Q: The target is nucleoid-associated protein KDL44_09820, from Bacteria.
Target sequence: MNMKKMLKEAQRLQQKMQEDMDRASEQLEGERIEGSSGGGLVTVVVNGHKQIVSVQIKKEAVDPEDVETLEDLVFAAAQSALSAAEARNNEVMEAVQSASMPTGIGGMLGM
Starting binder sequence: SVMQQTVIELLKTLINILKIIAMILKGKKKKKIKELIETLKSLLEQAKTADDKKSEEIYQKVIEILEKAKEVLS

Backbone model:
Amino acid sequence: MNMKKMLKEAQRLQQKMQEDMDRASEQLEGERIEGSSGGGLVTVVVNGHKQIVSVQIKKEAVDPEDVETLEDLVFAAAQSALSAAEARNNEVMEAVQSASMPTGIGGMLGM
Amino acid sequence: SVMQQTVIELLKTLINILKIIAMILKGKKKKKIKELIETLKSLLEQAKTADDKKSEEIYQKVIEILEKAKEVLS
């Protein structure tokens, strides 16, 4: 098997994989995933990288005599948003892996 | 030598490829790929002082590691 040919194929694969990962990262950064609690009283929006983008709290959720309920609502909305973002991140990254990585390694070995 | 330089560059490139793969993987598959990365790093250190005969031996081990990596991903 030609060592230089394998190196050339490996370099092509590395570049393609980096481009695929960069594109996936840009897609995830642009996505908006909502989590809500209390029937929409609190809404947390995150992106596919699990970064918080916004928090919305309706006035109806705010009771100065019961801050604990508001804390629970924020926690629940955030947890829902982050769980959905993790699932979405997994979907995007699995698509990158399955589209190119077994085939790329197999291509190098066929030399 | 040209053979030594080629093996060194191949090892560096493959280590980067497997690092990208490991970033995506989870659980046991991720651990297995990380083990192959460490094996490649050990071979890279050996390649730095390898003559042509040793460089060819390292290249054969690289082929074995790629076969294991493909098996993990299948």
All structures here, and every gain, loss or neutral result, are computed estimates rather than measurements. The starting design is the first reference. What does L10R do to it?

A: This substitution is predicted to be severely damaging. Leu10 sits in the binder's helix 1, where it packs against Met6 and Leu7 of the target, both helical and both hydrophobic. With arginine there, the model no longer settles on a trustworthy placement of the binder, so no new contacts can be read. A likely reason is that a long, charged side chain is a poor match for such a greasy patch. The starting design remains the reference.

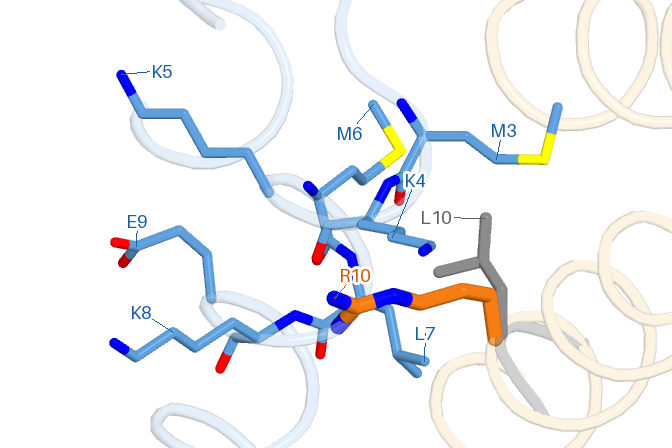
L10R laid onto the reference's pose, with the old side chain gray, the new one orange and the target's residues, including Met6 and Leu7, blue. Here and below, any dashes link polar atoms that lie close in one sampled model; the discussion ignores those that don't recur across predictions.

Q: Now two substitutions together in helix 3, Y59I and L66I. How does that mutant fare?

A: It is expected to be a much weaker binder. In the reference, Tyr59 lies against the target's Met3 and Met6, while Leu66 covers Met6, Ile105, Met108 and Leu109. In the mutant the binder adopts a different pose: Ile59 touches Met3, Met6 and Leu7, but Ile66 is left with only Leu13. Both new side chains are still hydrophobic, so greasiness alone does not seem to be enough here. Because the two changes come together, neither can be blamed separately. The reference is unchanged.

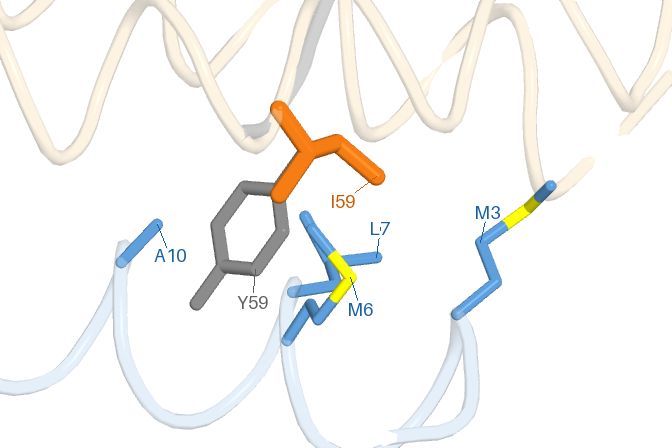
Y59I with the old binder laid onto the new pose, near the target's Met3, Met6 and Leu7.

Q: What about I17T, in the middle of helix 1?

A: I17T is predicted to be damaging, though less drastically than the two mutants before it. Ile17 packs against four target residues: Ala10, Leu13, Gln14 and Met17. Thr17 keeps Leu13 and Gln14 but loses Ala10 and Met17, and the binder's Ile24 also lets go of the target's Gln97. Threonine is smaller and more polar than isoleucine, which probably leaves this largely hydrophobic stretch less well filled. The mutant is set aside.

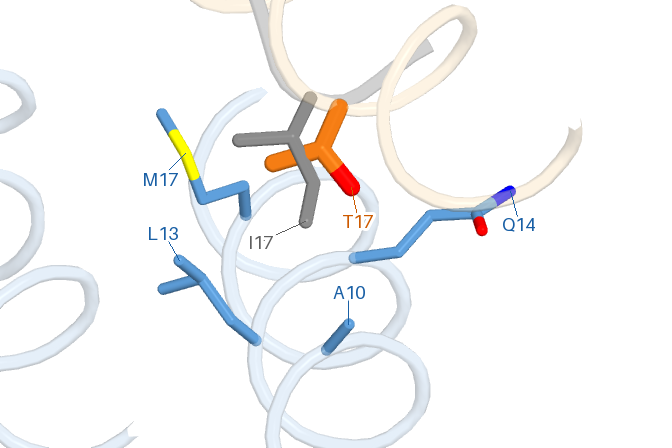
I17T beside the target's Ala10, Leu13, Gln14 and Met17.

Q: Next is A69L, in helix 3. What happens?

A: A69L is predicted to be advantageous, and it becomes the new reference. Ala69 is too short to do more than graze the target's Ile105, whereas Leu69 packs firmly against it. Elsewhere, the binder's Tyr59 gains a hydrogen bond to the backbone of the target's Met1, and Lys70 loses its contact with Gly106. The simplest inference is that a larger hydrophobic side chain makes better use of the isoleucine opposite.

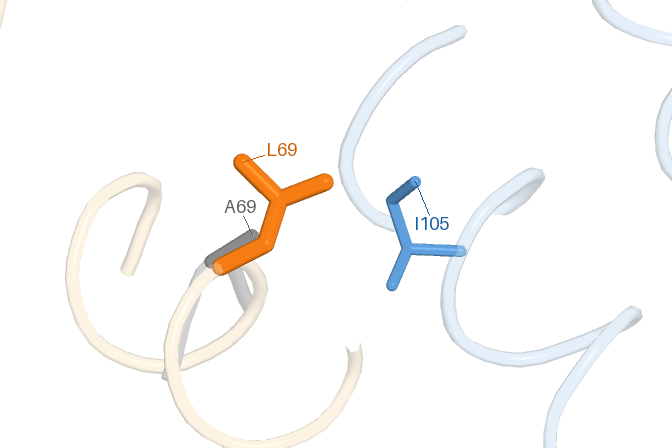
A69L facing the target's Ile105.

Q: With Leu69 in place, what does Y59L do?

A: The mutant is expected to be a far weaker binder. Tyr59 now does two jobs: its side chain hydrogen-bonds to the backbone of the target's Met1, and it packs against Met3 and Met6. Leucine could still offer a hydrophobic surface, but it has neither the aromatic ring nor the hydroxyl group, so that hydrogen bond is out of reach. The predicted pose becomes unreliable, which means the replacement's own contacts cannot be described. The reference keeps Tyr59.

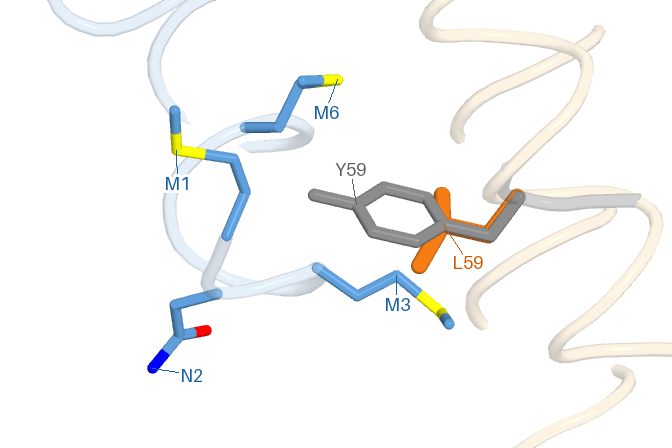
Y59L laid onto the reference's pose, around the target's Met1, Met3 and Met6.

Q: And I24L, towards the end of helix 1?

A: I24L is predicted to be tolerated, with essentially no change, so the reference stands. Ile24 packs against the target's Met21, Met93, Gln97 and Met101. Leu24 keeps Met21 and Met93 and picks up Val96, but gives up Gln97 and Met101. The binder's Ile17 and Ile21 also each lose contact with the target's Met17. Leucine and isoleucine are similar in size and greasiness, which may be why the shuffle makes so little difference.

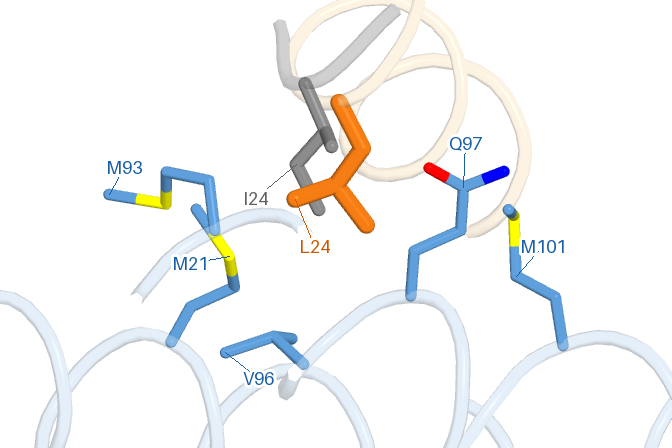
I24L among the target's Met21, Met93, Val96, Gln97 and Met101.

Q: How does K70R, in helix 3, compare?

A: The prediction is neutral: K70R is about as good as the reference and does not replace it. Lys70 rests against Met111, in a loop at the target's C-terminal end. Arg70 keeps that contact and adds Ile105 and Leu109. The wider contact does not translate into a predicted gain. Since the positive charge is retained, the substitution is a conservative one.

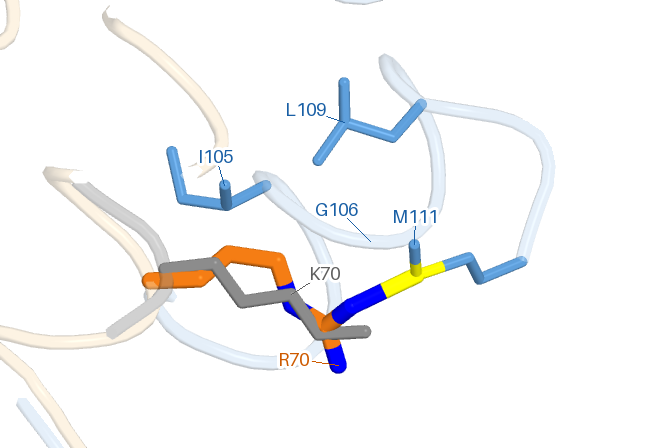
K70R near the target's Ile105, Leu109 and Met111.

Q: Consider a double mutant, I20L in helix 1 with K70E in helix 3. What is the result?

A: This pair is predicted to be tolerated, again with no meaningful change, and the reference stays put. Ile20 packs against the target's Met17 and Met21; Leu20 keeps Met17 and exchanges Met21 for Gln18. At position 70, glutamate trades Met111 for Ile105. Some neighbouring contacts disappear too: the binder's Ile17 and Ile21 lose Met17, and Leu66 loses Met108. Reversing the charge at position 70 causes no visible penalty in this combination, although a small effect of one substitution could be hiding an opposite effect of the other.

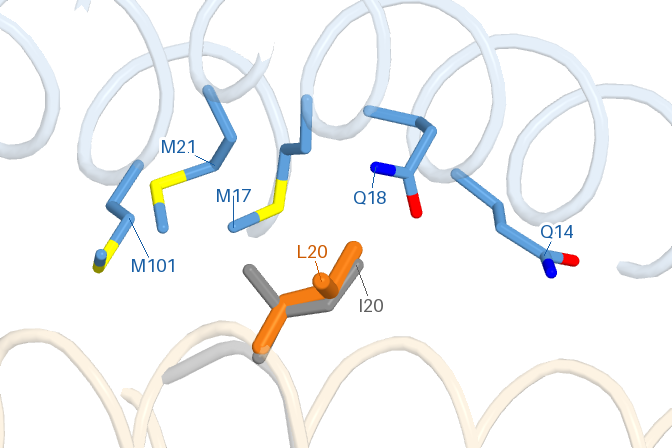
I20L beside the target's Met17, Gln18 and Met21.

Q: Another pair: L14S in helix 1 and L25V in the loop that follows. How does it do?

A: The double mutant is expected to be a much weaker binder. Leu14 packs against the target's Met108, but Ser14 makes no lasting contact with the target. Leu25 packs against Gln97, and Val25 only grazes Gln97 and Met101. Other contacts shift as well: the binder's Ile63 gains Met6, while Thr6 loses Lys4, Ile24 loses Met93 and Leu66 loses Met6. Both substitutions shorten a hydrophobic side chain, and serine is also polar, so lost hydrophobic contact is a reasonable explanation. How the damage divides between them is unknown. The reference is kept.

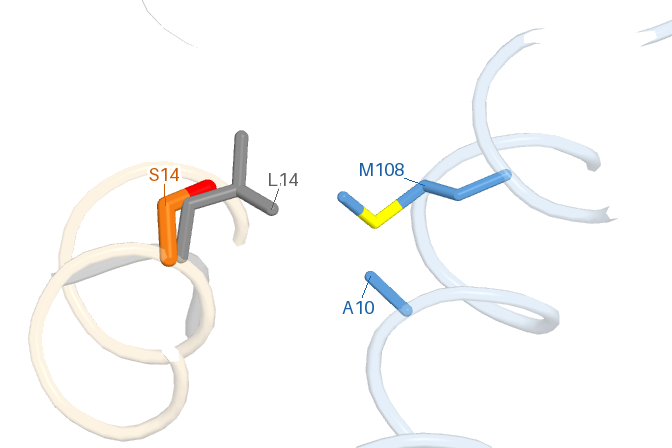
L14S near the target's Ala10 and Met108.

Q: Returning to position 10, what does L10M do?

A: L10M is predicted to be damaging, to a moderate degree. Met10 still packs against Met6 and Leu7 of the target, just as Leu10 does. The one recorded loss is distant: the binder's Leu73, in helix 3, no longer touches Met101. The local contacts therefore do not account for the decline. Methionine's greater flexibility might carry a cost, but that is only a possibility. Leu10 remains in the reference.

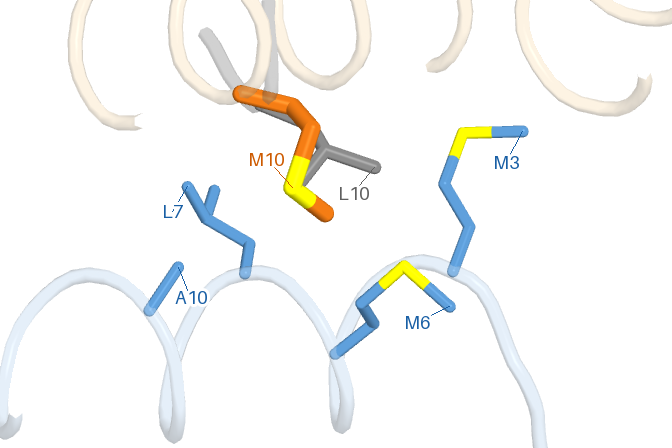
L10M beside the target's Met6 and Leu7.

Q: Y59F removes only the hydroxyl group from Tyr59. What follows?

A: The mutant is expected to be a far weaker binder, and the reference does not change. Phenylalanine keeps the aromatic ring that could pack against the target's Met3 and Met6, but it cannot make the side-chain hydrogen bond to the backbone of Met1. Losing that polar contact is the likeliest reason for the drop. The binder's placement is again uncertain in the model, so nothing can be said about where Phe59 would actually rest.

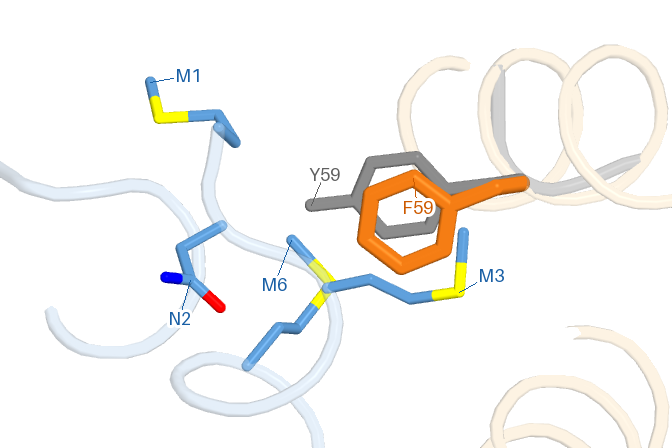
Y59F laid onto the reference's pose, around the target's Met1, Met3 and Met6.

Q: What if I17A in helix 1 is combined with K26I in the loop after it?

A: That combination is predicted to be severely damaging. Ala17 retains only Gln14 from the set that Ile17 covers, losing Ala10, Leu13 and Met17. Lys26 hydrogen-bonds to the target's Asn90, while Ile26 has no steady contact at all. Small compensations appear, with the binder's Ile20 reaching Gln18 and Lys70 reaching Leu109, but Thr13 loses Gln14 and Ile20 loses Met21. One substitution removes hydrophobic bulk and the other removes a charged, hydrogen-bonding group. Either could contribute, and their shares cannot be separated. The mutant is discarded.

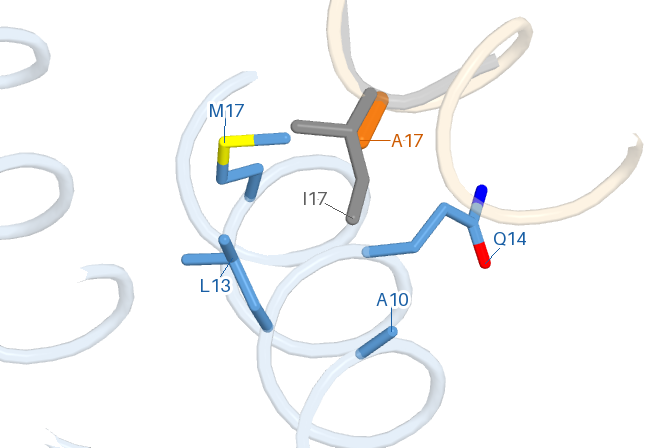
I17A beside the target's Ala10, Leu13, Gln14 and Met17.

Q: Next, M23K and I24A, neighbours in helix 1. What is the outcome?

A: Together they are predicted to be advantageous, and this mutant becomes the reference. The contacts give little clue as to why. Met23 only grazes the target's Met21, and Lys23 does the same. Ala24 holds on to Met21 and Met101 but loses Met93 and Gln97, so position 24 touches less of the target than before. Elsewhere, the binder's Ile20 gains Gln18 and Lys70 gains Gly106, both modest additions. The benefit belongs to the pair, since neither substitution is seen alone.

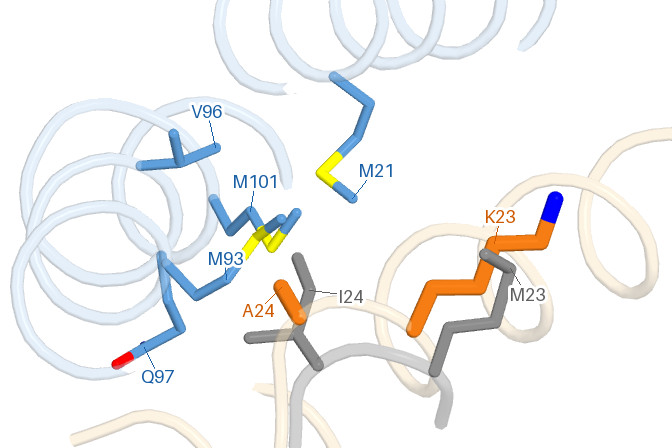
M23K and I24A near the target's Met21, Met93, Gln97 and Met101.

Q: On this updated reference, how does V7L in helix 1 with S74A at the C-terminal end behave?

A: It is expected to be a much weaker binder, so the reference is retained. Val7 packs against the target's Met3, while Ser74 has no steady contact with the target. The mutant has no dependable predicted pose, leaving the new contacts unknown. Position 7 is the one at the interface, and a bulkier leucine might fit poorly there, but the pairing with S74A leaves that unproven.

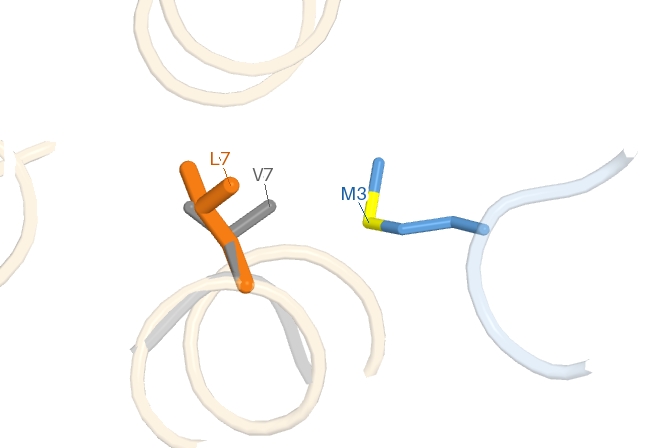
V7L laid onto the reference's pose, near the target's Met3.

Q: Y59F can also be tried on this reference, which now carries Lys23 and Ala24. Does the background matter?

A: Not visibly: Y59F is again predicted to be highly damaging. Tyr59 has the same role as before, with its side chain hydrogen-bonded to the backbone of the target's Met1 and packed against Met3 and Met6. Once more the model cannot place the mutant with confidence. The same inference fits, that the ring without its hydroxyl is insufficient. Tyr59 stays in the reference.

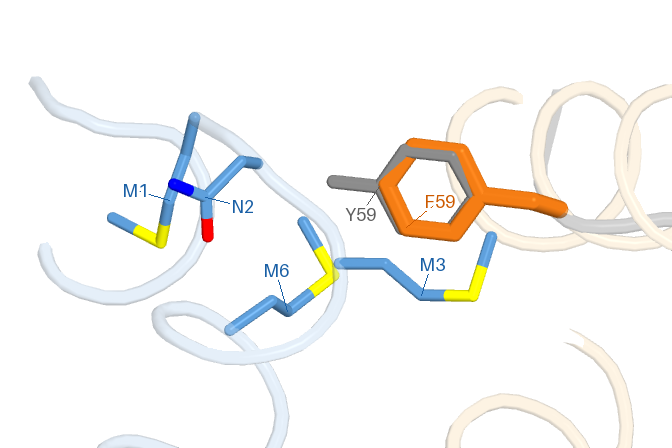
Y59F on the updated reference, laid onto its pose, with the target's Met1, Met3 and Met6.

Q: And Y59F accompanied by V2E, near the start of helix 1?

A: The double mutant is expected to be a far weaker binder and is not carried forward. Val2 merely grazes the target's Lys4, so a glutamate there might in principle offer an opposite charge. No such contact can be confirmed, because the predicted pose is unreliable. Y59F alone already produces a large loss, so this result says little about V2E, except that it brings no evident rescue.

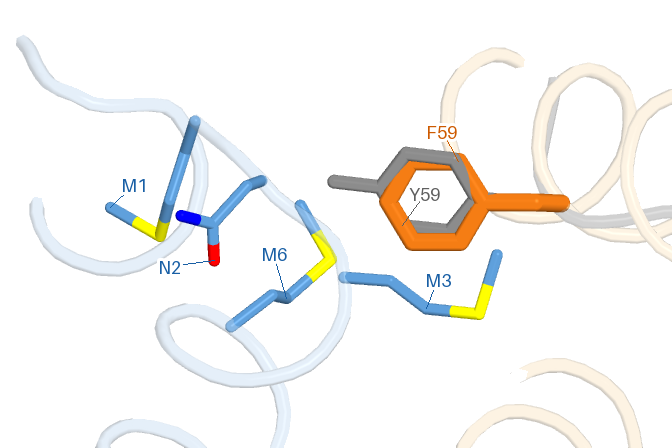
Y59F from the V2E double mutant, laid onto the reference's pose, with the target's Met1, Met3 and Met6.

Q: What about L25Q in the loop together with L73M in helix 3?

A: This pair is predicted to be severely damaging, and the reference remains in place. Leu25 packs against the target's Gln97. Leu73 packs against Gln97 and Met101, and its backbone also hydrogen-bonds to Gln97. Both positions therefore meet the same part of the target. The mutant's pose cannot be trusted, so its contacts are unknown. Swapping Leu25 for a polar side chain may hurt, but L73M could matter equally.

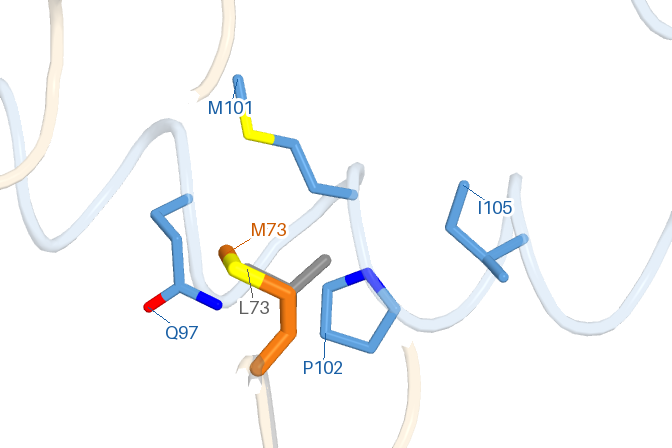
L73M laid onto the reference's pose, near the target's Gln97 and Met101.

Q: Which design is the best overall, and what separates it from the start?

A: It is the reference carrying A69L, M23K and I24A, and it is expected to be a far stronger binder than the starting design.
Best binder sequence: SVMQQTVIELLKTLINILKIIAKALKGKKKKKIKELIETLKSLLEQAKTADDKKSEEIYQKVIEILEKLKEVLS

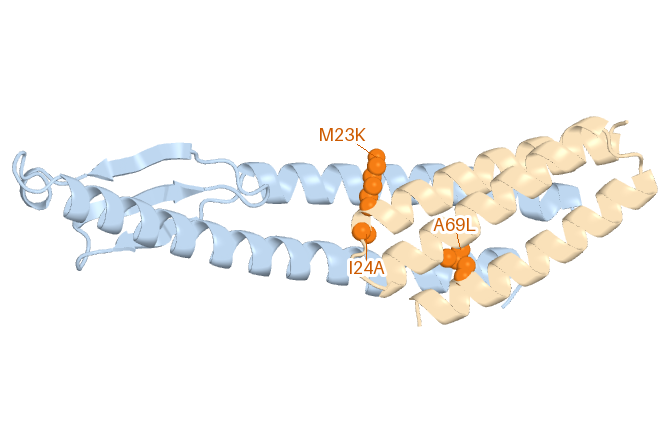
The whole complex, with the target pale blue, the binder pale orange and the side chains that differ from the start as orange spheres.

Q: What, then, does this target want from a binder?

A: The predictions favor a hydrophobic face on two binder helices, set against the target's methionine-rich helices, with a few well-placed polar contacts.

In helix 1, position 10 favors leucine: arginine is far worse and even methionine is worse. Position 17 favors isoleucine, which covers Ala10, Leu13, Gln14 and Met17 of the target. Threonine weakens the prediction there, and alanine appears only in a strongly damaging pair. Val7 and Leu14 are also best left alone, though each was changed only alongside another residue.

In helix 3, Tyr59 is the clearest requirement. Leucine and phenylalanine each fail on their own, which suggests that this spot needs both an aromatic ring and a hydroxyl group, to pack against Met3 and Met6 and to hydrogen-bond to the backbone of Met1. Position 69 favors leucine over alanine, opposite Ile105. Leu66 and Leu73 look worth keeping, with the same caution about paired changes.

In the loop after helix 1, Lys26 forms a salt bridge with the target's Glu86 and a hydrogen bond to Asn90, so a positive charge suits it. Leu25 meets Gln97, and both pairs that altered it do badly.

Some positions are more forgiving. Position 24 accepts leucine, and alanine is part of a favorable pair with Lys23. Position 70 accepts arginine, and glutamate when combined with I20L; that same pair suggests leucine is acceptable at position 20.

What to avoid, then, is charge at position 10, trimming or adding polarity at position 17, and any loss of the tyrosine at 59. More contact is not a reliable guide by itself: K70R gains contacts without a predicted benefit, while the M23K and I24A pair improves the prediction even as position 24 touches less of the target.